Side-chain replacements in a nanobody against a Lactobacillus BRCT domain-containing protein

The target is a BRCT domain-containing protein from Lactobacillus: MRRKDILKNLSFCITGKTFEKTQAEMAEVVISYGGKVRQNVSPNTDYLIRGIQVAKNIKGGLSESEKRAIRYEVPVMKYEELLDEIKNDKGKRLRELAKMRRKSNI

The starting binder is this nanobody, numbered sequentially along its chain: EVQLVESGGGLVQAGGSLRLSCVASGITLIRRFMAWYRQPPGNERDWVATIYRQNTLNADSVKGRFTVSRDNAKNTLYLQMNSLEPEDTATYYCWDETRQIWGQGTLVTVSS

The predicted pose of the binder on its target:
């Protein structure tokens, strides 16, 4: 499987940053695997990627991106979990879960 | 407040069966990607199965042996585990993919 086939046809939104990477750097990694990155979570977003340093001061806990993910039934994962999905099974689970969501006409 | 509470774990002989339950409050399970993960002793959590609306997906290691299902009236997620093997020994967790919330886990021990 080619590197650019792994996240092909998947749409992502990114919030926060990791200790090592900015949002822009995480977006570059997603794009390098064939994924698309959007600015805001929408009904067409397949995954919201969350950094470990999301912490805008949001009392009671959820960022605007996370609230939109709940509203549009978008799964959320940490950036490191995305990398594990790519490493362990070449993103197969991610592609299958995205198909499940799209078939449900969210 | 969202809560997930797993139950149904225990000691079972190899070849046996168990059904795990995860009772949810504060969310409507049909609208969520809900998953079972397991954490074998001394290891990281591994994905087992996912359900979203009427569709399911299982990890290859449990295909044909485990079935995930949901009772919407009881807001309860189930994992039916058949043909259990010692390698299935783990703490099993219910997980909401969108809220990123774990339950407390329920221990399954499969003896040979």
């Amino acid at each position: 499987m080619r590197r650019k086939d792994i996240l092909k046809n998947l749409s992502f939104c990114i919030t926060g940053k990791t200790f090592e990477k900015t949002q822009a750097e995480m977006a570059e990694v997603v794009i390098s695997y064939g994924g698309k990155v959007r600015q805001n979570v929408s009904p067409n977003t397949d995954y919201l990627i969350r950094g470990i340093q999301v912490a805008k001061n949001i009392k009671g806990g959820l960022s605007e991106s996370e609230k939109r993910a709940i509203r549009y039934e978008v799964p959320v994962m940490k950036y490191e979990e995305l990398l594990d999905e790519i490493k362990n099974d070449k993103g197969k689970r991610l592609r299958e879960l995205a198909k499940m969501r799209r078939k449900s006409n969210i | 407040e969202v809560q997930l509470v797993e139950s149904g774990g225990g000691l079972v002989q190899a070849g046996g069966s168990l059904r795990l339950s995860c009772v949810a409050s504060g969310i409507t399970l049909i609208r969520r990607f809900m998953a079972w993960y397991r954490q074998p002793p001394g290891n990281e959590r591994d994905w087992v199965a996912t359900i979203y609306r009427q569709n399911t997906l299982n990890a290859d290691s449990v295909k044909g042996r485990f079935t995930v299902s949901r009772d919407n009236a009881k807001n309860t997620l189930y994992l039916q585990m058949n043909s259990l093997e010692p390698e299935d020994t783990a703490t099993y967790y219910c997980w909401d993919e969108t809220r990123q919330i774990w339950g407390q886990g329920t221990l399954v021990t499969v003896s040979s």

All structures and binding effects described here are computed, and none has been measured.

Is predicted binding worse or better with p.Leu57Met, which replaces a CDR2 leucine resting on the target's Glu96 and Leu97? Neither; it is about unchanged. Methionine covers the same helical residues, so a flexible nonpolar chain seems an adequate substitute. The starting nanobody remains the incumbent, the best design so far.

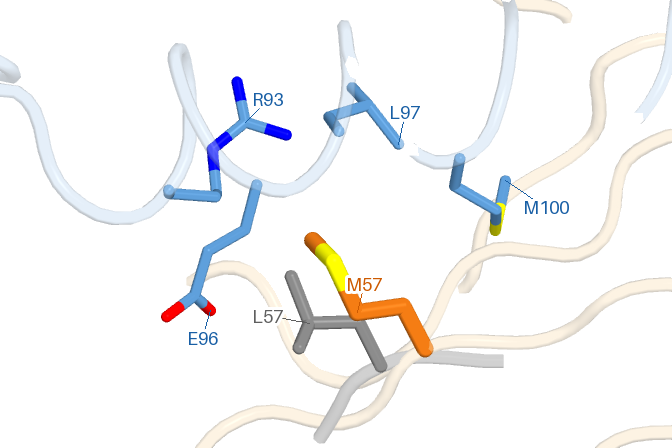
The p.Leu57Met replacement near the target's Glu96 and Leu97, with the old side chain gray, the new one orange and target residues blue. Only one of the repeated predictions is pictured each time, with dashes for its possible hydrogen bonds; some don't hold up in repeat predictions, and the text doesn't count them.

The binder's Arg32, in CDR1, only grazes the target's Ile70. Would p.Arg32Tyr bind any differently from the incumbent? No, essentially no differently in the prediction. Tyrosine settles against Ile70, but this contact apparently adds little, and the replacement is not kept.

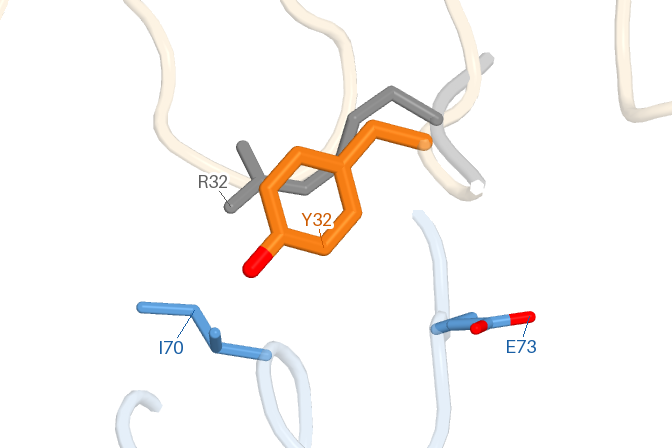
The p.Arg32Tyr replacement beside the target's Ile70 and Glu73.

In CDR2, Tyr52 hydrogen-bonds to the target's Glu73 and lies against Glu73, Met100, Arg101 and Ser104. What would you expect p.Tyr52Asn to do to binding, if anything? Probably weaken it greatly. Asparagine touches Met100 and hydrogen-bonds to Ser104 but loses Glu73 and Arg101, likely because it is too short to span the site. Tyrosine stays.

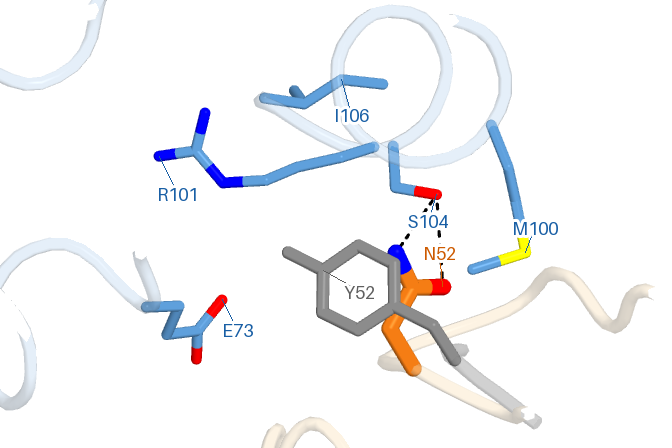
The p.Tyr52Asn replacement among the target's Glu73, Met100, Arg101 and Ser104.

Would p.Leu57Phe, at the leucine lying on the target's Glu96 and Leu97, hurt the binder's grip? Yes, it is predicted to weaken binding, so leucine stays. The ring reaches both residues, but the binder's Phe33 loses touch with target Leu97. A rigid aromatic group may fit this spot less easily than leucine or methionine.

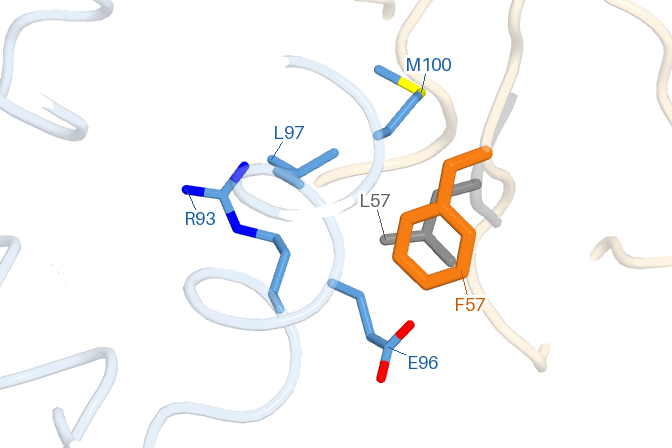
The p.Leu57Phe replacement near the target's Glu96 and Leu97.

Does p.Tyr52Glu raise, lower or preserve predicted binding when it replaces the ring that spans the target's Glu73, Met100, Arg101 and Ser104? It lowers it sharply and is discarded. Glutamate still lies against Arg101 but brings a negative charge close to Glu73. Repulsion probably compounds the loss of the ring's packing and hydrogen bond.

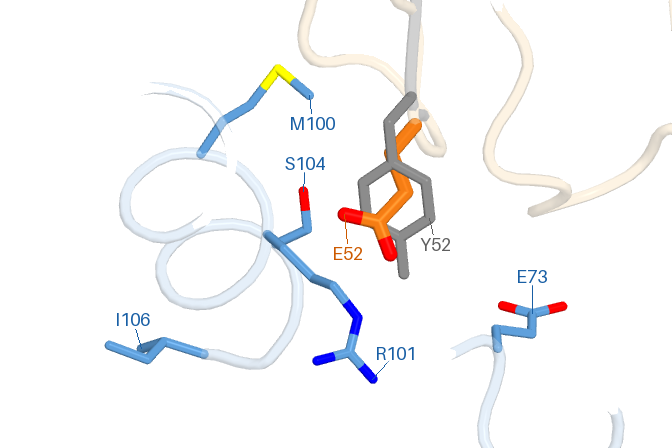
The p.Tyr52Glu replacement among the target's Glu73, Met100, Arg101 and Ser104.

Phe33, in CDR1, nestles against the target's Pro75, Leu97, Met100 and Arg101. Is modelled binding worse or better with p.Phe33Trp? Worse, and phenylalanine is retained. Tryptophan touches the same residues, but the binder's Thr98 loses its contact with target Ala69 and its hydrogen bond to the Val74 backbone. The larger ring may nudge its neighbors out of place.

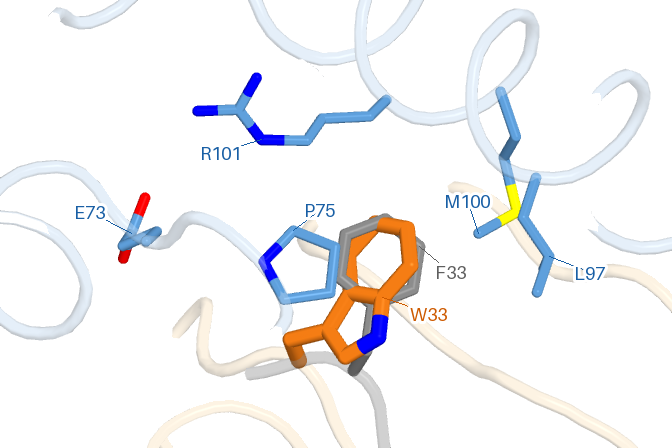
The p.Phe33Trp replacement against the target's Pro75, Leu97, Met100 and Arg101.

In CDR3, Thr98 rests on the target's Ala69 and Ile70 and hydrogen-bonds to the backbone of Val74. Would p.Thr98Asp bind any differently from the incumbent? Yes, far more weakly in the model, so it is dropped. The binder shifts, aspartate only brushes Val74, Pro75 and Val76, and the backbone hydrogen bond between binder Glu97 and target Val76 disappears. This largely nonpolar patch probably tolerates a charge poorly.

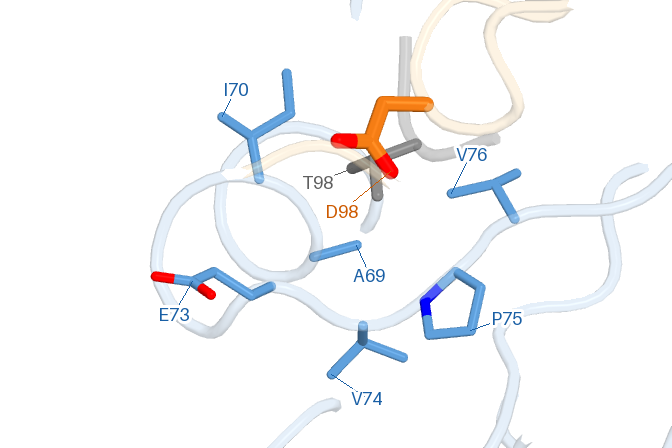
The p.Thr98Asp replacement near the target's Ala69, Ile70, Val74 and Val76.

What would you expect from p.Tyr52Thr, at the tyrosine that bonds to the target's Glu73 and covers Met100, Arg101 and Ser104? Probably much weaker binding, and the incumbent stands. No reliable binding arrangement emerges, so there are no new contacts to interpret. Like asparagine, threonine may simply be too small.

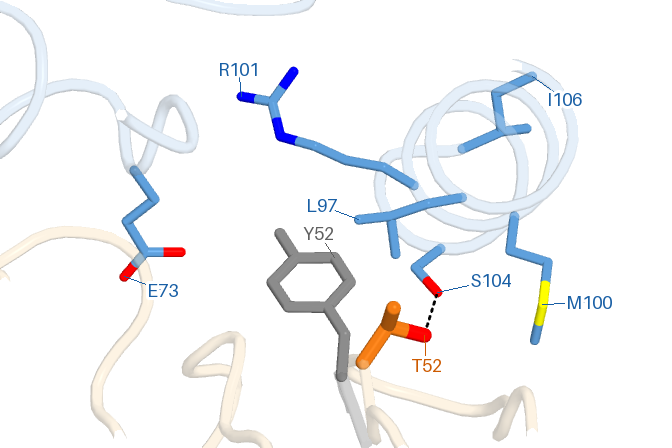
The p.Tyr52Thr replacement with the target's Glu73, Met100, Arg101 and Ser104.

Would p.Thr98Ala hurt the grip, given that the threonine touches the target's Ala69 and Ile70 and bonds to the Val74 backbone? Yes, the computed binding weakens, and alanine is not adopted. It merely skims Ile70 and Val76, and the neighboring backbone bond to Val76 is again lost. A lone methyl group seems too little to seat the loop.

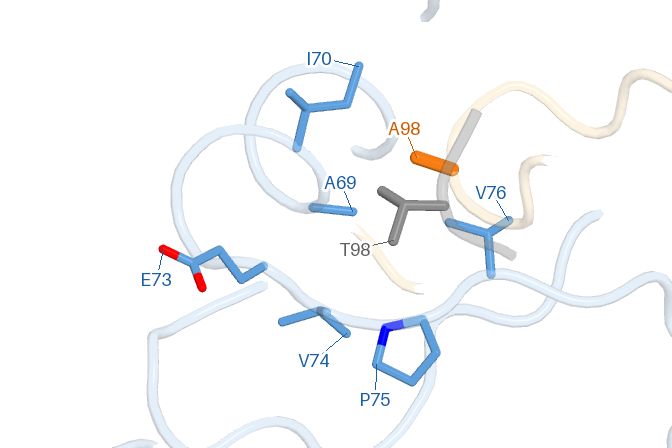
The p.Thr98Ala replacement near the target's Ala69, Ile70, Val74 and Val76.

Thr50, in CDR2, leans on the target's Leu97. Does p.Thr50Val raise, lower or preserve predicted binding? It lowers it, so threonine stays. Valine touches both Leu97 and Met100, while the binder's Thr98 loses its hold on target Ala69 and Val74. The contacts do not clearly explain why so similar a shape fares worse.

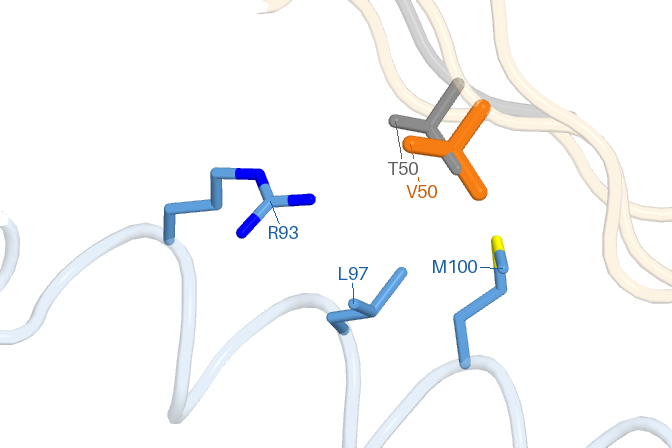
The p.Thr50Val replacement beside the target's Leu97 and Met100.

Is predicted binding worse or better with p.Tyr52Lys, replacing the ring that meets the target's Glu73, Met100, Arg101 and Ser104? Worse, though less severely than with asparagine, glutamate or threonine. Lysine reaches all those residues, forms a salt bridge with Glu73 and hydrogen-bonds to Ser104 and Asn105. Length and a complementary charge probably compensate in part for the broad, rigid ring, which is retained.

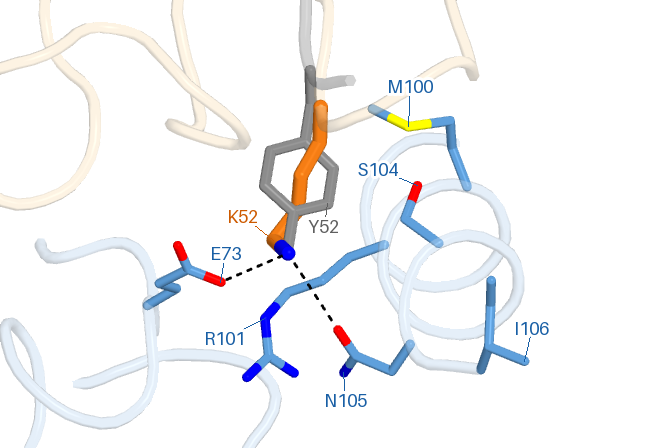
The p.Tyr52Lys replacement among the target's Glu73, Met100, Arg101, Ser104 and Asn105.

Glu97, in CDR3, forms a salt bridge with the target's Arg93 and a backbone-to-backbone hydrogen bond with Val76. Would p.Glu97Leu bind any differently from the incumbent? No, the prediction is much the same, and glutamate stays. Leucine keeps the backbone bond and trades the salt bridge for contact with Pro75, suggesting that the charge is dispensable.

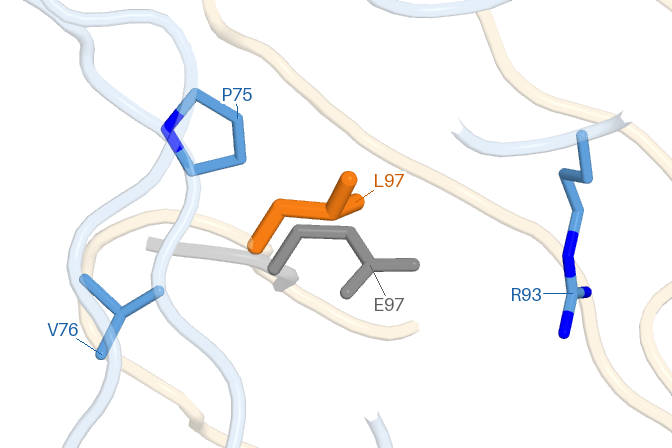
The p.Glu97Leu replacement near the target's Pro75, Val76 and Arg93.

What would you expect p.Thr98Ile to do, replacing the threonine that sits on the target's Ala69 and Ile70 and bonds to the Val74 backbone? Probably strengthen binding, and this design becomes the incumbent. Isoleucine gives up that bond and presses against Ile70 and Glu73. The binder's Arg53 gains hydrogen bonds to target Ser104 and Asn105, and its Gln100 gains one to target Arg50. A larger nonpolar group that keeps threonine's branch near the backbone likely fills the patch better.

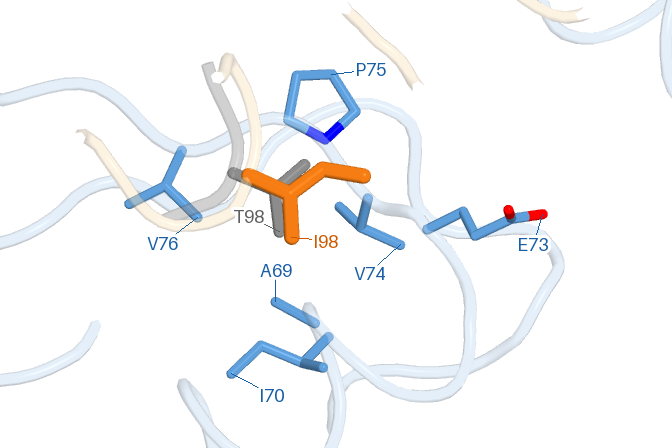
The p.Thr98Ile replacement near the target's Ala69, Ile70, Glu73 and Val74.

Thr28, in CDR1, has no lasting contact with the target. Would p.Thr28Asp hurt the grip of the Ile98 incumbent? No, predicted binding holds steady. Aspartate makes no lasting contact either, which probably explains the indifference, and it is not carried forward.

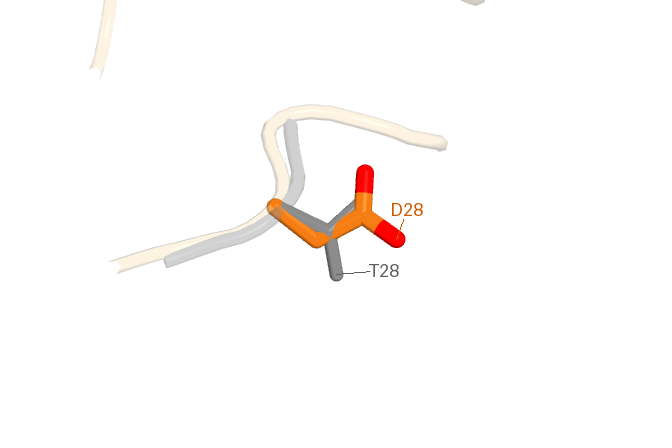
The p.Thr28Asp replacement, with no target residue near enough to show.

Does p.Arg99Lys raise, lower or preserve modelled binding, at a CDR3 arginine that lies along the target's Ile70? It lowers it, and arginine stays. Lysine only brushes Leu62 and Ile70. Since both side chains are positive, arginine's greater reach and flat end probably matter here.

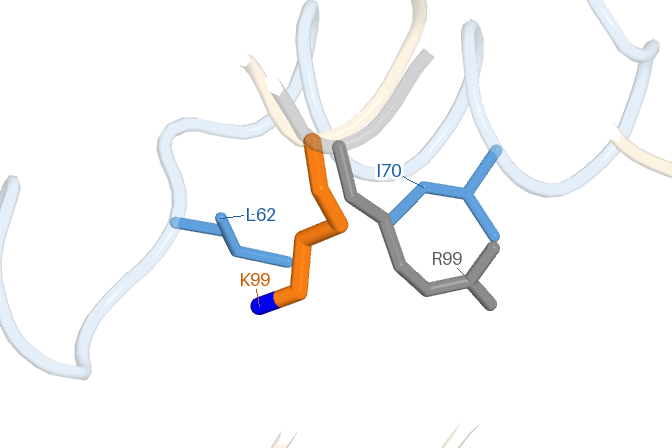
The p.Arg99Lys replacement beside the target's Leu62 and Ile70.

The incumbent's Ile98 presses on the target's Ile70 and Glu73. Is predicted binding worse or better with p.Ile98Leu? Worse, so isoleucine is kept. Leucine rests on Val74 instead, and the binder's Gln100 loses its bond to target Arg50. The two side chains are isomers, which suggests that the position of the branch matters as well as nonpolar bulk.

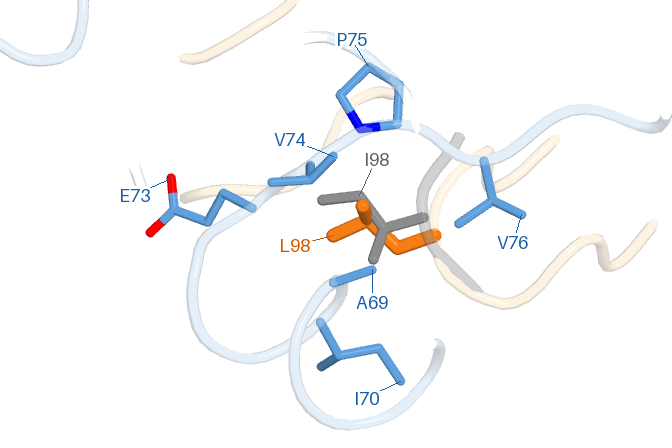
The p.Ile98Leu replacement near the target's Ile70, Glu73 and Val74.

Gln100, in CDR3, hydrogen-bonds to the target's Arg50 and touches Val76. Would p.Gln100Arg bind any differently from the incumbent? Yes, more strongly in the prediction, and it joins Ile98 in a new incumbent. Arginine lies against Val76 and Lys78, hydrogen-bonds to the Val76 backbone and reaches Glu81 to form a salt bridge. These gains apparently outweigh the nearby positive charges of Arg50 and Lys78.

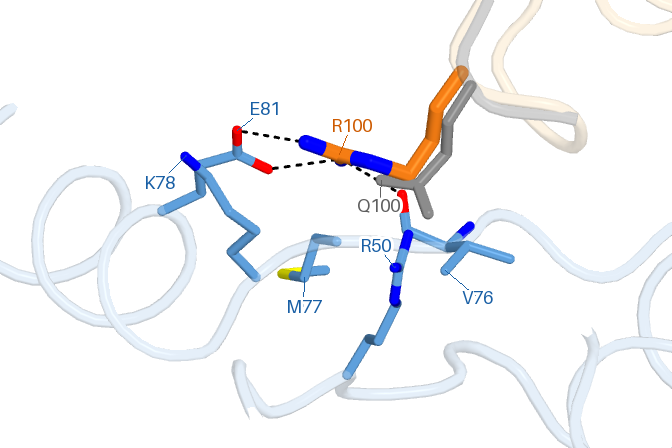
The p.Gln100Arg replacement among the target's Arg50, Val76, Lys78 and Glu81.

In this incumbent, Arg32 of CDR1 makes no lasting target contact. What would you expect p.Arg32Thr to do to binding, if anything? Probably strengthen it, and the replacement is kept. Threonine makes no lasting contact either, but the binder's Arg31 regains a salt bridge with target Glu73 and its Ile98 reaches target Ala69, while its Tyr52 loses a backbone bond to target Ser104. The benefit may come indirectly through loop shape, though the contacts leave this unsettled.

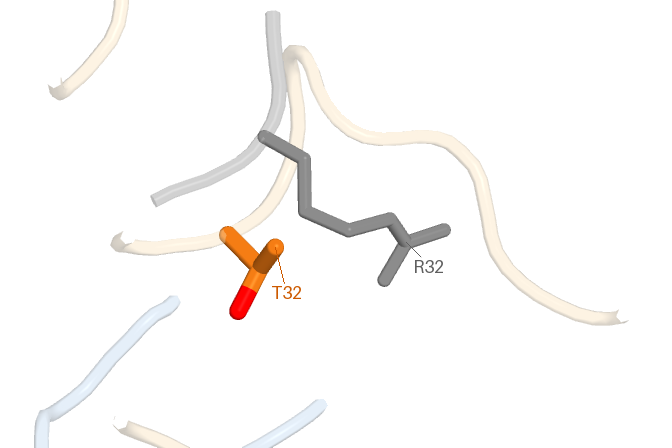
The p.Arg32Thr replacement, with no target residue close enough to show.

The best design overall combines p.Thr98Ile, p.Gln100Arg and p.Arg32Thr. It has a confidently modelled interface and is predicted to bind far better than the starting nanobody: EVQLVESGGGLVQAGGSLRLSCVASGITLIRTFMAWYRQPPGNERDWVATIYRQNTLNADSVKGRFTVSRDNAKNTLYLQMNSLEPEDTATYYCWDEIRRIWGQGTLVTVSS

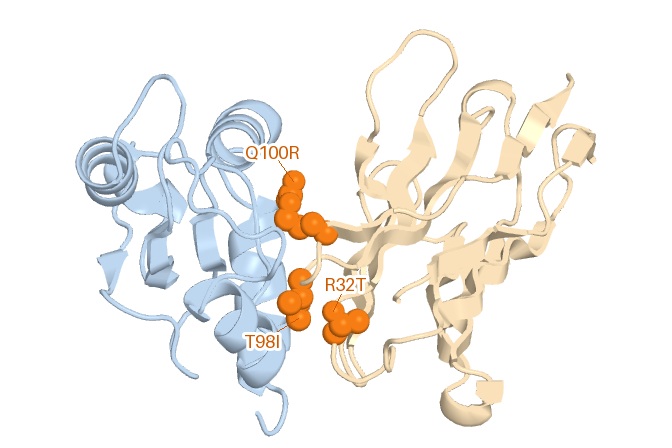
The whole final complex, with the target pale blue, the binder pale orange and the side chains that differ from the start as orange spheres.

What does this target want from a binder? The predictions favor tyrosine at binder position 52, long and broad enough to connect target Glu73 with the helix bearing Met100 and Arg101. Binder Arg31 and Arg53 also pair with Glu73, although neither was varied. Along the same helix, the favored binder residues are phenylalanine at 33, threonine at 50, and leucine or methionine at 57.

In CDR3, the predictions favor isoleucine at 98 against the target's Ala69, Ile70, Glu73 and Val74, arginine at 99 along Ile70, and arginine at 100 reaching Glu81. Binder position 97 keeps its backbone bond to target Val76 with either glutamate or leucine. Away from direct contact, threonine is preferred to arginine at 32.

The predictions argue most strongly against short or acidic side chains at binder position 52 and aspartate at 98. They also disfavor lysine at 52 or 99, alanine or leucine at 98, tryptophan at 33, phenylalanine at 57 and valine at 50, so even a chemically similar replacement needs the shape that suits its site.